Mutating a nanobody against a Lachnospiraceae DUF3783 protein

Target, a DUF3783 domain-containing protein from Lachnospiraceae (possibly a single domain of it): MEQSKILLYNLKSAKGSKIEKLCKRLSIEVKHVVEEEYLNSIGNLAGTLEKKEDNQLNGRTEEAFQDEMFIMVNFTDSLLDQFLKEYRKTHIDSVSLRAIMTPNNQVWNSYELYHELCRERDAMKAFE

Starting nanobody: EVQLVESGGGLVQAGGSLRLSCVASGIPVANISMAWYRQPPGNERDWVATISATRIGYADSVKGRFTVSRDNAKNTLYLQMNSLEPEDTATYYCWDNFFMIWGQGTLVTVSS

Structure prediction before any mutation:
């Protein structure tokens, strides 16, 4: 069984600490992603892919985003259900930018995933 | 309340086709990352396809045979499955990334 992990972005706050405690109770490994790692693939940050050669990521600059975000890695169906249920029960404030790592998005870097999640959040606002 | 309802499953002979539907309520299918997963008997759910605002992706095992799409007017996600093989037998689930909700699933059985 692969180790379940969560990648946390901009969650060094009280909210982040509550998420970490929840993860510890559920045996979910926590990694705080730092700005210097944002160009690495999600899979590399999660430990499922080898680091790519820098030439595919060269030449691009983008300011680090400050929004809270998290990515769930190797969650079984039961763990995901339990995590979401416990999240609500413990009254942890929500994080609107969140995703499950998939074979599709694991090759993206954090900026690419962040922008997709922002489009999703904006679509929900417009739907309201 | 957000709800996803899959339909279109059934028994089909190998080489055949089926189109699965996932009708969403409480969430727009447009610009939300949505996915199809499948659960073969006795196994975990496997990712099949994702459609998001700017990207579409497929599992290698279904590339060229399956097409994910959506009809925004009907708020419905589709999975067109062609050239079906017995290994495609599974319960197929619709997934919404924003609320992280599954549908109840629709069974596809591919007979040889």
């Amino acid at each position: 069984m692969e180790q379940s992990k969560i990648l946390l972005y901009n969650l060094k706050s009280a909210k982040g600490s509550k998420i970490e405690k929840l993860c510890k109770r559920l045996s979910i490994e926590v990694k705080h992603v730092v700005e210097e790692e944002y160009l690495n693939s999600i899979g590399n940050l999660a430990g499922t892919l080898e680091k790519k050669e820098d030439n595919q990521l060269n030449g691009r600059t983008e300011e680090a985003f400050q929004d809270e975000m998290f990515i769930m890695v190797n969650f079984t169906d039961s763990l995901l259900d339990q995590f979401l249920k416990e999240y609500r029960k413990t009254h942890i404030d929500s994080v609107s930018l969140r995703a499950i790592m998939t074979p599709n998005n694991q090759v993206w870097n954090s900026y690419e995933l962040y922008h997709e999640l922002c489009r999703e959040r904006d679509a929900m606002k417009a739907f309201e | 309340e957000v709800q996803l309802v899959e339909s279109g499953g059934g028994l089909v002979q190998a080489g055949g086709s089926l189109r699965l539907s996932c009708v969403a309520s409480g969430i727009p299918v447009a610009n939300i990352s949505m996915a199809w997963y499948r659960q073969p008997p006795g196994n975990e759910r496997d990712w099949v396809a994702t459609i998001s605002a700017t990207r579409i992706g497929y599992a290698d095992s279904v590339k060229g045979r399956f097409t994910v799409s959506r009809d925004n007017a009907k708020n419905t996600l589709y999975l067109q499955m062609n050239s079906l093989e017995p290994e495609d037998t599974a319960t197929y689930y619709c997934w919404d990334n924003f609320f992280m909700i599954w549908g109840q699933g629709t069974l596809v059985t591919v007979s040889s």

The site was largely helical. It comprised a hydrophobic patch around target M72, L80, L84 and I100, a loop bearing P103, N104 and W108, a charged stretch with E112, E116, R119 and E120, and the nonpolar pair M124 and F127. The nanobody's CDR3 loop covered the patch and reached E120 and M124, CDR2 faced the charged stretch, and CDR1 lay against E120, M124 and F127. Residues are numbered sequentially along each chain, not by an antibody scheme.

All structures and changes in binding came from computation, not experiment. Each mutant was made from the best design so far and compared with it, and a mutation was carried forward only if the calculation favored it.

For A30Y, in CDR1, the predicted effect was strongly negative. The alanine had only grazed target A123, and with tyrosine the nanobody could not be placed reliably on the target. So slight an original contact did not explain so large a loss.

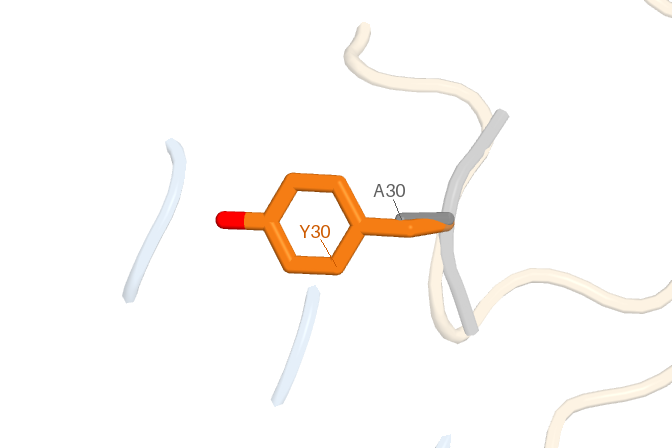
A30Y is overlaid on the earlier pose, old side chain gray and new orange, with no target residue (blue in other close-ups) near enough to draw. Only one of the repeated predictions is pictured each time, with dashes for its possible hydrogen bonds; the text counts only contacts that most of the models share.

G26W, also in CDR1, was strongly disfavored by the calculation. The glycine had been at the fringe of target M124 and F127, and the mutant gave no trustworthy binding arrangement. Glycine permits backbone shapes that other residues resist, and the loop may have needed one.

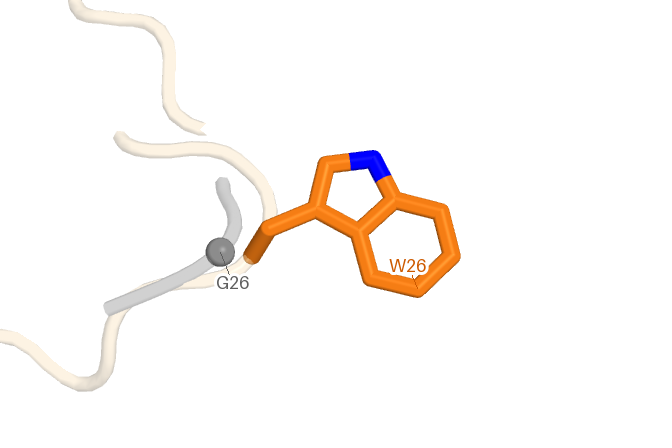
G26W is shown with no target residue close enough to appear.

With T54I, in CDR2, the modelled interaction got weaker. Threonine had hydrogen-bonded to target E116 and rested against both E116 and R119, whereas isoleucine scarcely reached either. Losing the hydroxyl probably cost more than was recovered by a new contact between nanobody N31 and target A123.

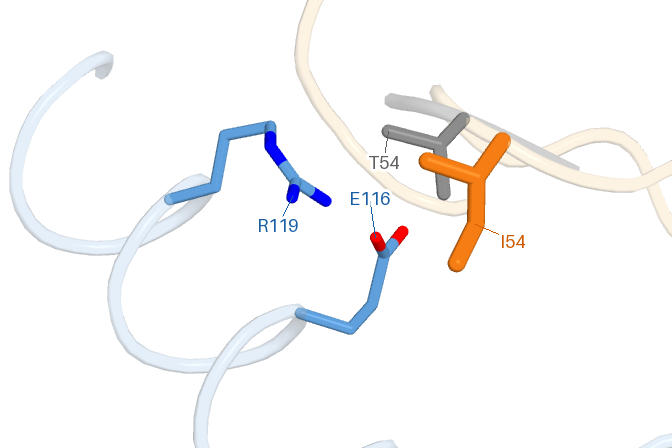
T54I is shown with target E116 and R119.

N97D, in CDR3, was computed to be highly unfavorable. Asparagine had lain against target A99 while hydrogen-bonding to the backbone of R98 and to E120. With aspartate, the complex could not be modelled with confidence. The two side chains are similar in size, so the likely cause was the exchange of a hydrogen-bond donor for a negative charge beside a glutamate.

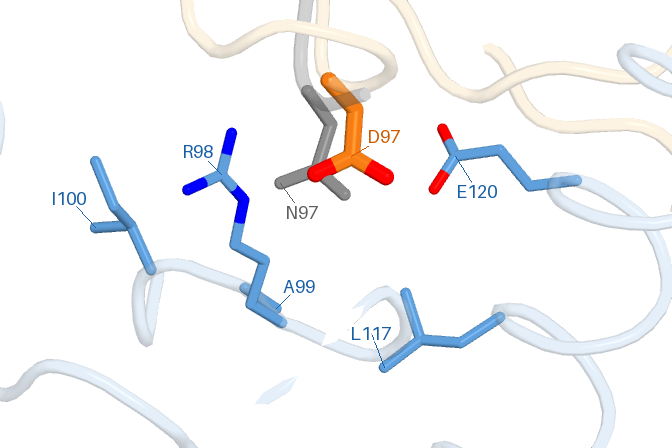
N97D is overlaid on the earlier pose among target R98, A99, I100, L117 and E120.

G26L made the modelled interaction much weaker. Like glycine, leucine only brushed target M124 and F127, so the contacts offered no explanation. The result again suggested that CDR1 relied on the flexibility or small size of glycine.

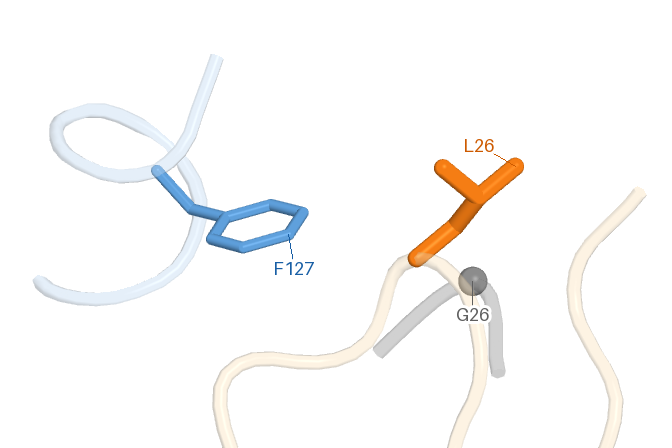
G26L appears beside target F127.

The predicted effect of T54D was negative. In place of threonine's hydrogen bond and packing, aspartate brought a negative charge close to target E116. Repulsion may have contributed, but what aspartate shared with isoleucine was the lack of a hydroxyl to donate a hydrogen bond.

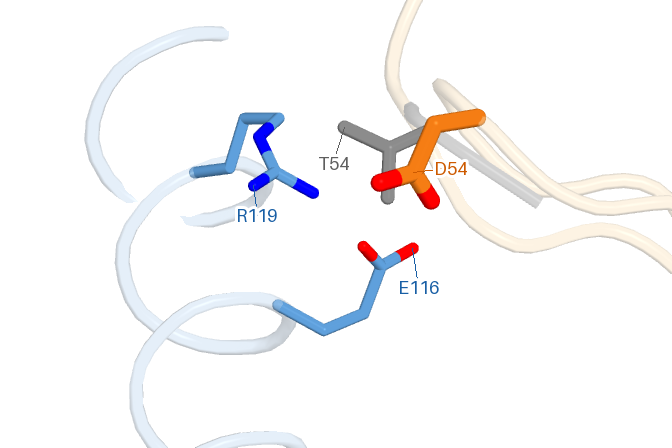
T54D appears with target E116 and R119.

T50P, in CDR2, was computed to be very unfavorable. Threonine had hardly touched target N104, and proline pressed against both T102 and N104. However, the nanobody shifted, its framework residue W47 lost contact with N104, and its T54 no longer bonded to or packed against target E116. Proline restricts the backbone, and the local gain apparently came at the expense of the wider fit.

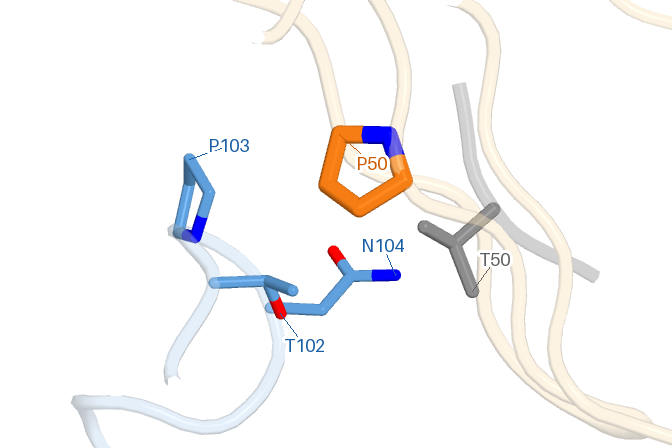
T50P is drawn with target T102, P103 and N104.

The calculation strongly disfavored P28H, in CDR1. Proline had nestled against target M124 and F127, and the histidine mutant had no dependable placement. A compact, nonpolar ring probably suited that surface better than a larger, polar one, and it may also have held the loop in shape.

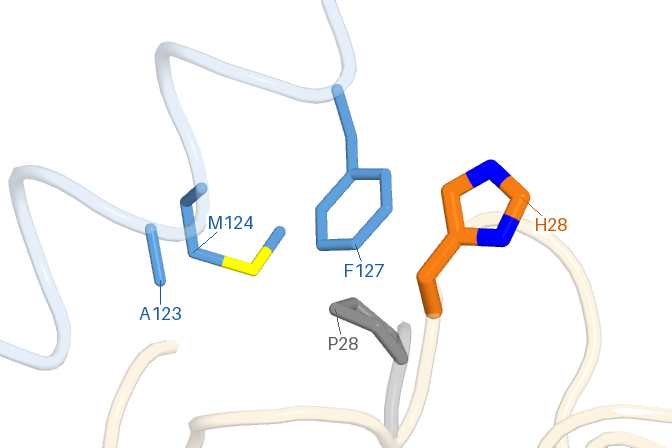
P28H is shown with target A123, M124 and F127.

N97R had a large negative predicted effect. Arginine could in principle pair with target E120, but no credible complex emerged to show what replaced asparagine's hydrogen bonds. Its long side chain may not have fitted where the short amide had linked E120 and the target backbone.

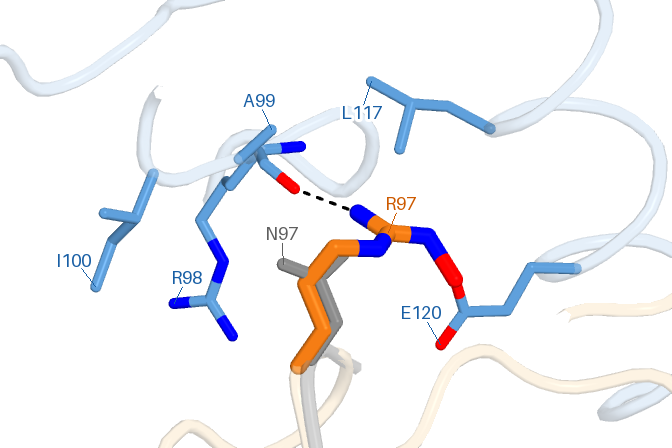
N97R is drawn among target R98, A99, I100, L117 and E120.

With A53Y, in CDR2, the modelled interaction became weaker. Tyrosine kept alanine's contact with target R119 and added a backbone hydrogen bond to E116, while nanobody N31 came to rest on target A123. These apparent gains left the decline unexplained, a reminder that more contacts need not mean a better design.

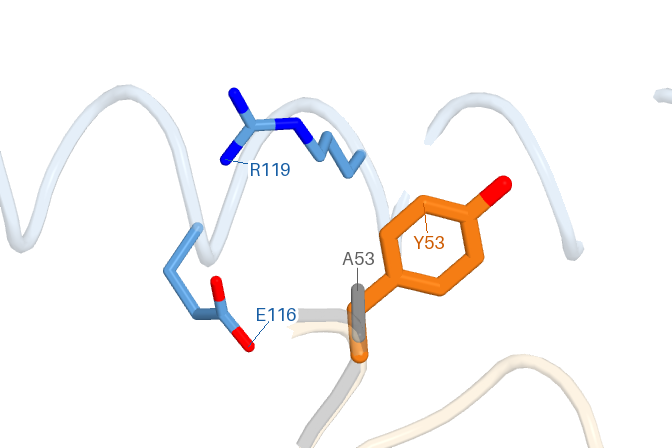
A53Y appears beside target E116 and R119.

N97Y was heavily disfavored by the calculation. Where asparagine had bonded to target R98 and E120, tyrosine left the nanobody's position uncertain. Acidic, basic and aromatic replacements had now fared alike, suggesting that this position needed both the small size and the neutral, hydrogen-bonding amide of asparagine.

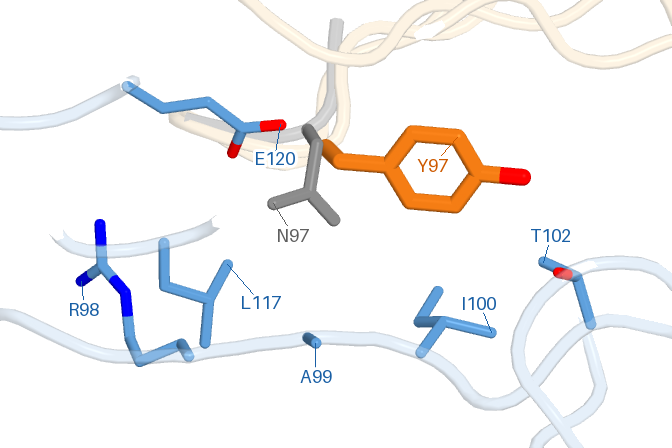
N97Y is shown among target R98, A99, I100, T102, L117 and E120.

G57T, in CDR2, was computed to be strongly unfavorable. Glycine had only skimmed target N104, whereas threonine packed against it and formed a hydrogen bond. Elsewhere, nanobody T54 lost its packing against target E116. The added side chain may have disturbed CDR2, although the contacts hardly accounted for the size of the effect.

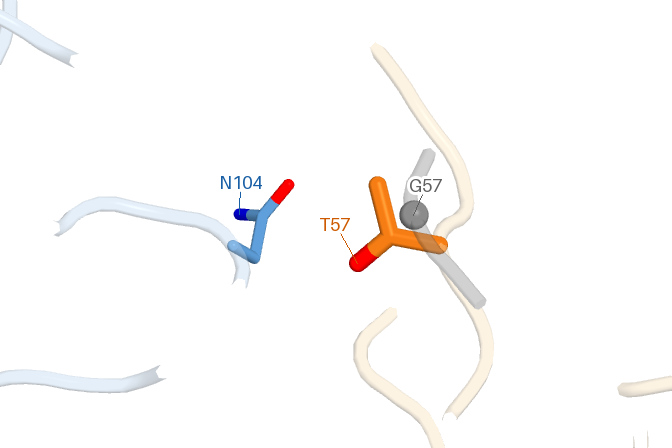
G57T is drawn beside target N104.

For G26R, the predicted effect was negative. Arginine, like glycine, made only glancing contact with target M124 and F127. It cost less than tryptophan or leucine, perhaps because a flexible, charged side chain tolerates solvent better, but all three results pointed to a preference for glycine.

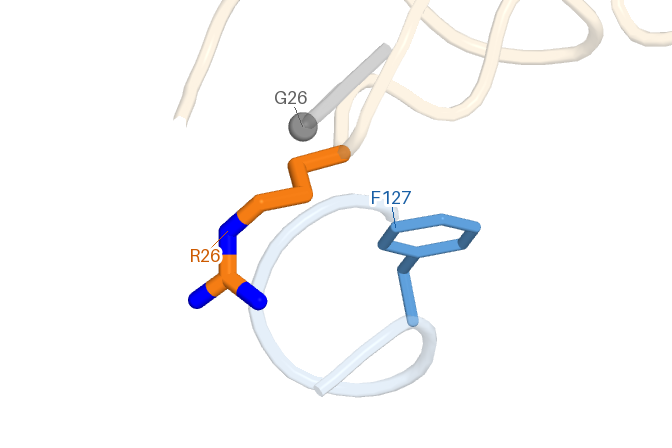
G26R is shown with target F127.

A53H was disfavored by the calculation. Histidine leaned on target R119 as alanine had, but neighboring nanobody T54 lost its packing against E116 and R119. Taken with the tyrosine result, this suggested that a ring was harder to accommodate here than a methyl group.

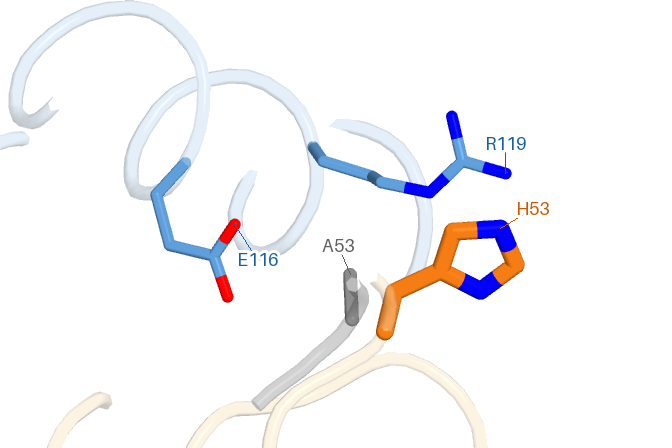
A53H is drawn with target E116 and R119.

N31L, in CDR1, weakened the modelled interaction. Asparagine had lightly touched target R119, E120 and A123, while leucine settled against the nonpolar A123, M124 and F127. Meanwhile, nanobody I32 and T54 lost their packing against target E120 and E116, respectively, and nanobody R55 lost its salt bridge to target E112. These losses seemingly outweighed the local hydrophobic match, and the starting nanobody remained the best design so far.

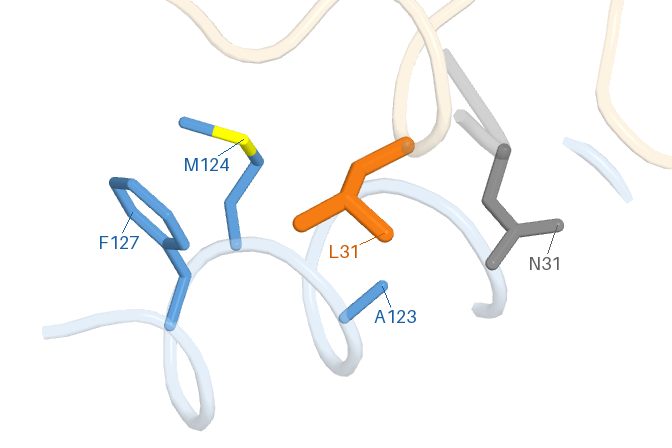
N31L appears with target A123, M124 and F127.

For F98Y, in CDR3, the predicted effect was positive, and this mutant became the best design so far. Tyrosine preserved phenylalanine's packing against target E120 and M124 and gained a backbone hydrogen bond to E120. Because that bond involved the backbone, the added hydroxyl may have helped indirectly, by adjusting how the ring and loop sat.

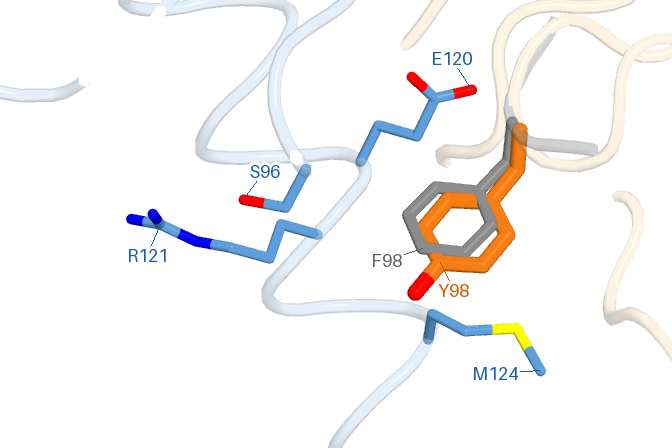
F98Y is shown with target S96, E120, R121 and M124.

M100W, in CDR3 of the design carrying F98Y, made the modelled interaction much stronger and was kept. Methionine had contacted target M72, L84, R98 and A99. Tryptophan retained all but A99 and also reached L80 and I100, so its broad ring probably filled the hydrophobic patch more completely. Its neighbors adjusted: nanobody W95 exchanged target L80 for T102, and nanobody T50 settled against target N104. Nanobody N97 packed against target A99 but gave up its hydrogen bonds to R98 and E120, so those particular bonds appeared dispensable in this setting.

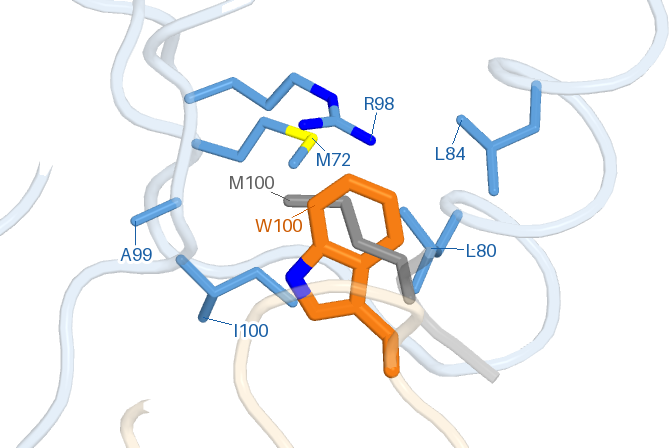
M100W is drawn among target M72, L80, L84, R98, A99 and I100.

The best design overall was F98Y+M100W, which was computed to be far more favorable than the start and had a confidently predicted interface. In that model, nanobody N97 hydrogen-bonded to the backbone of target I100, and nanobody Y98 kept its packing but not its backbone bond.

Final nanobody: EVQLVESGGGLVQAGGSLRLSCVASGIPVANISMAWYRQPPGNERDWVATISATRIGYADSVKGRFTVSRDNAKNTLYLQMNSLEPEDTATYYCWDNYFWIWGQGTLVTVSS

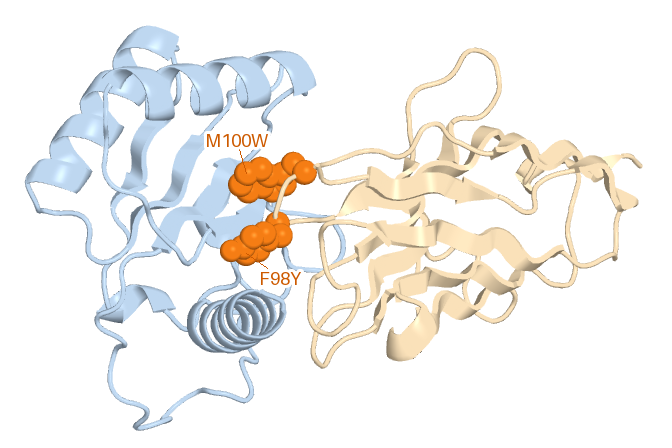
The whole final complex has the target in pale blue, the nanobody in pale orange and the side chains of F98Y+M100W as orange spheres.

Against this target, the predictions favored an aromatic CDR3, with tryptophan at nanobody position 100 on the hydrophobic patch and tyrosine at 98 against target E120 and M124, next to a small, neutral asparagine at 97 facing the target backbone. In CDR2 they favored a hydroxyl at 54 for target E116, small residues at 53 and 57, and threonine over proline at 50. In CDR1 they favored proline at 28 on target M124 and F127, with G26, A30 and N31 left alone. Nanobody W47, S52, R55, W95 and F99 also contacted the target, but their importance was untested. The calculations disfavored negative charge beside target E116 or E120, bulk at the rim of the site, and new local contacts made at the expense of existing ones along the charged helix.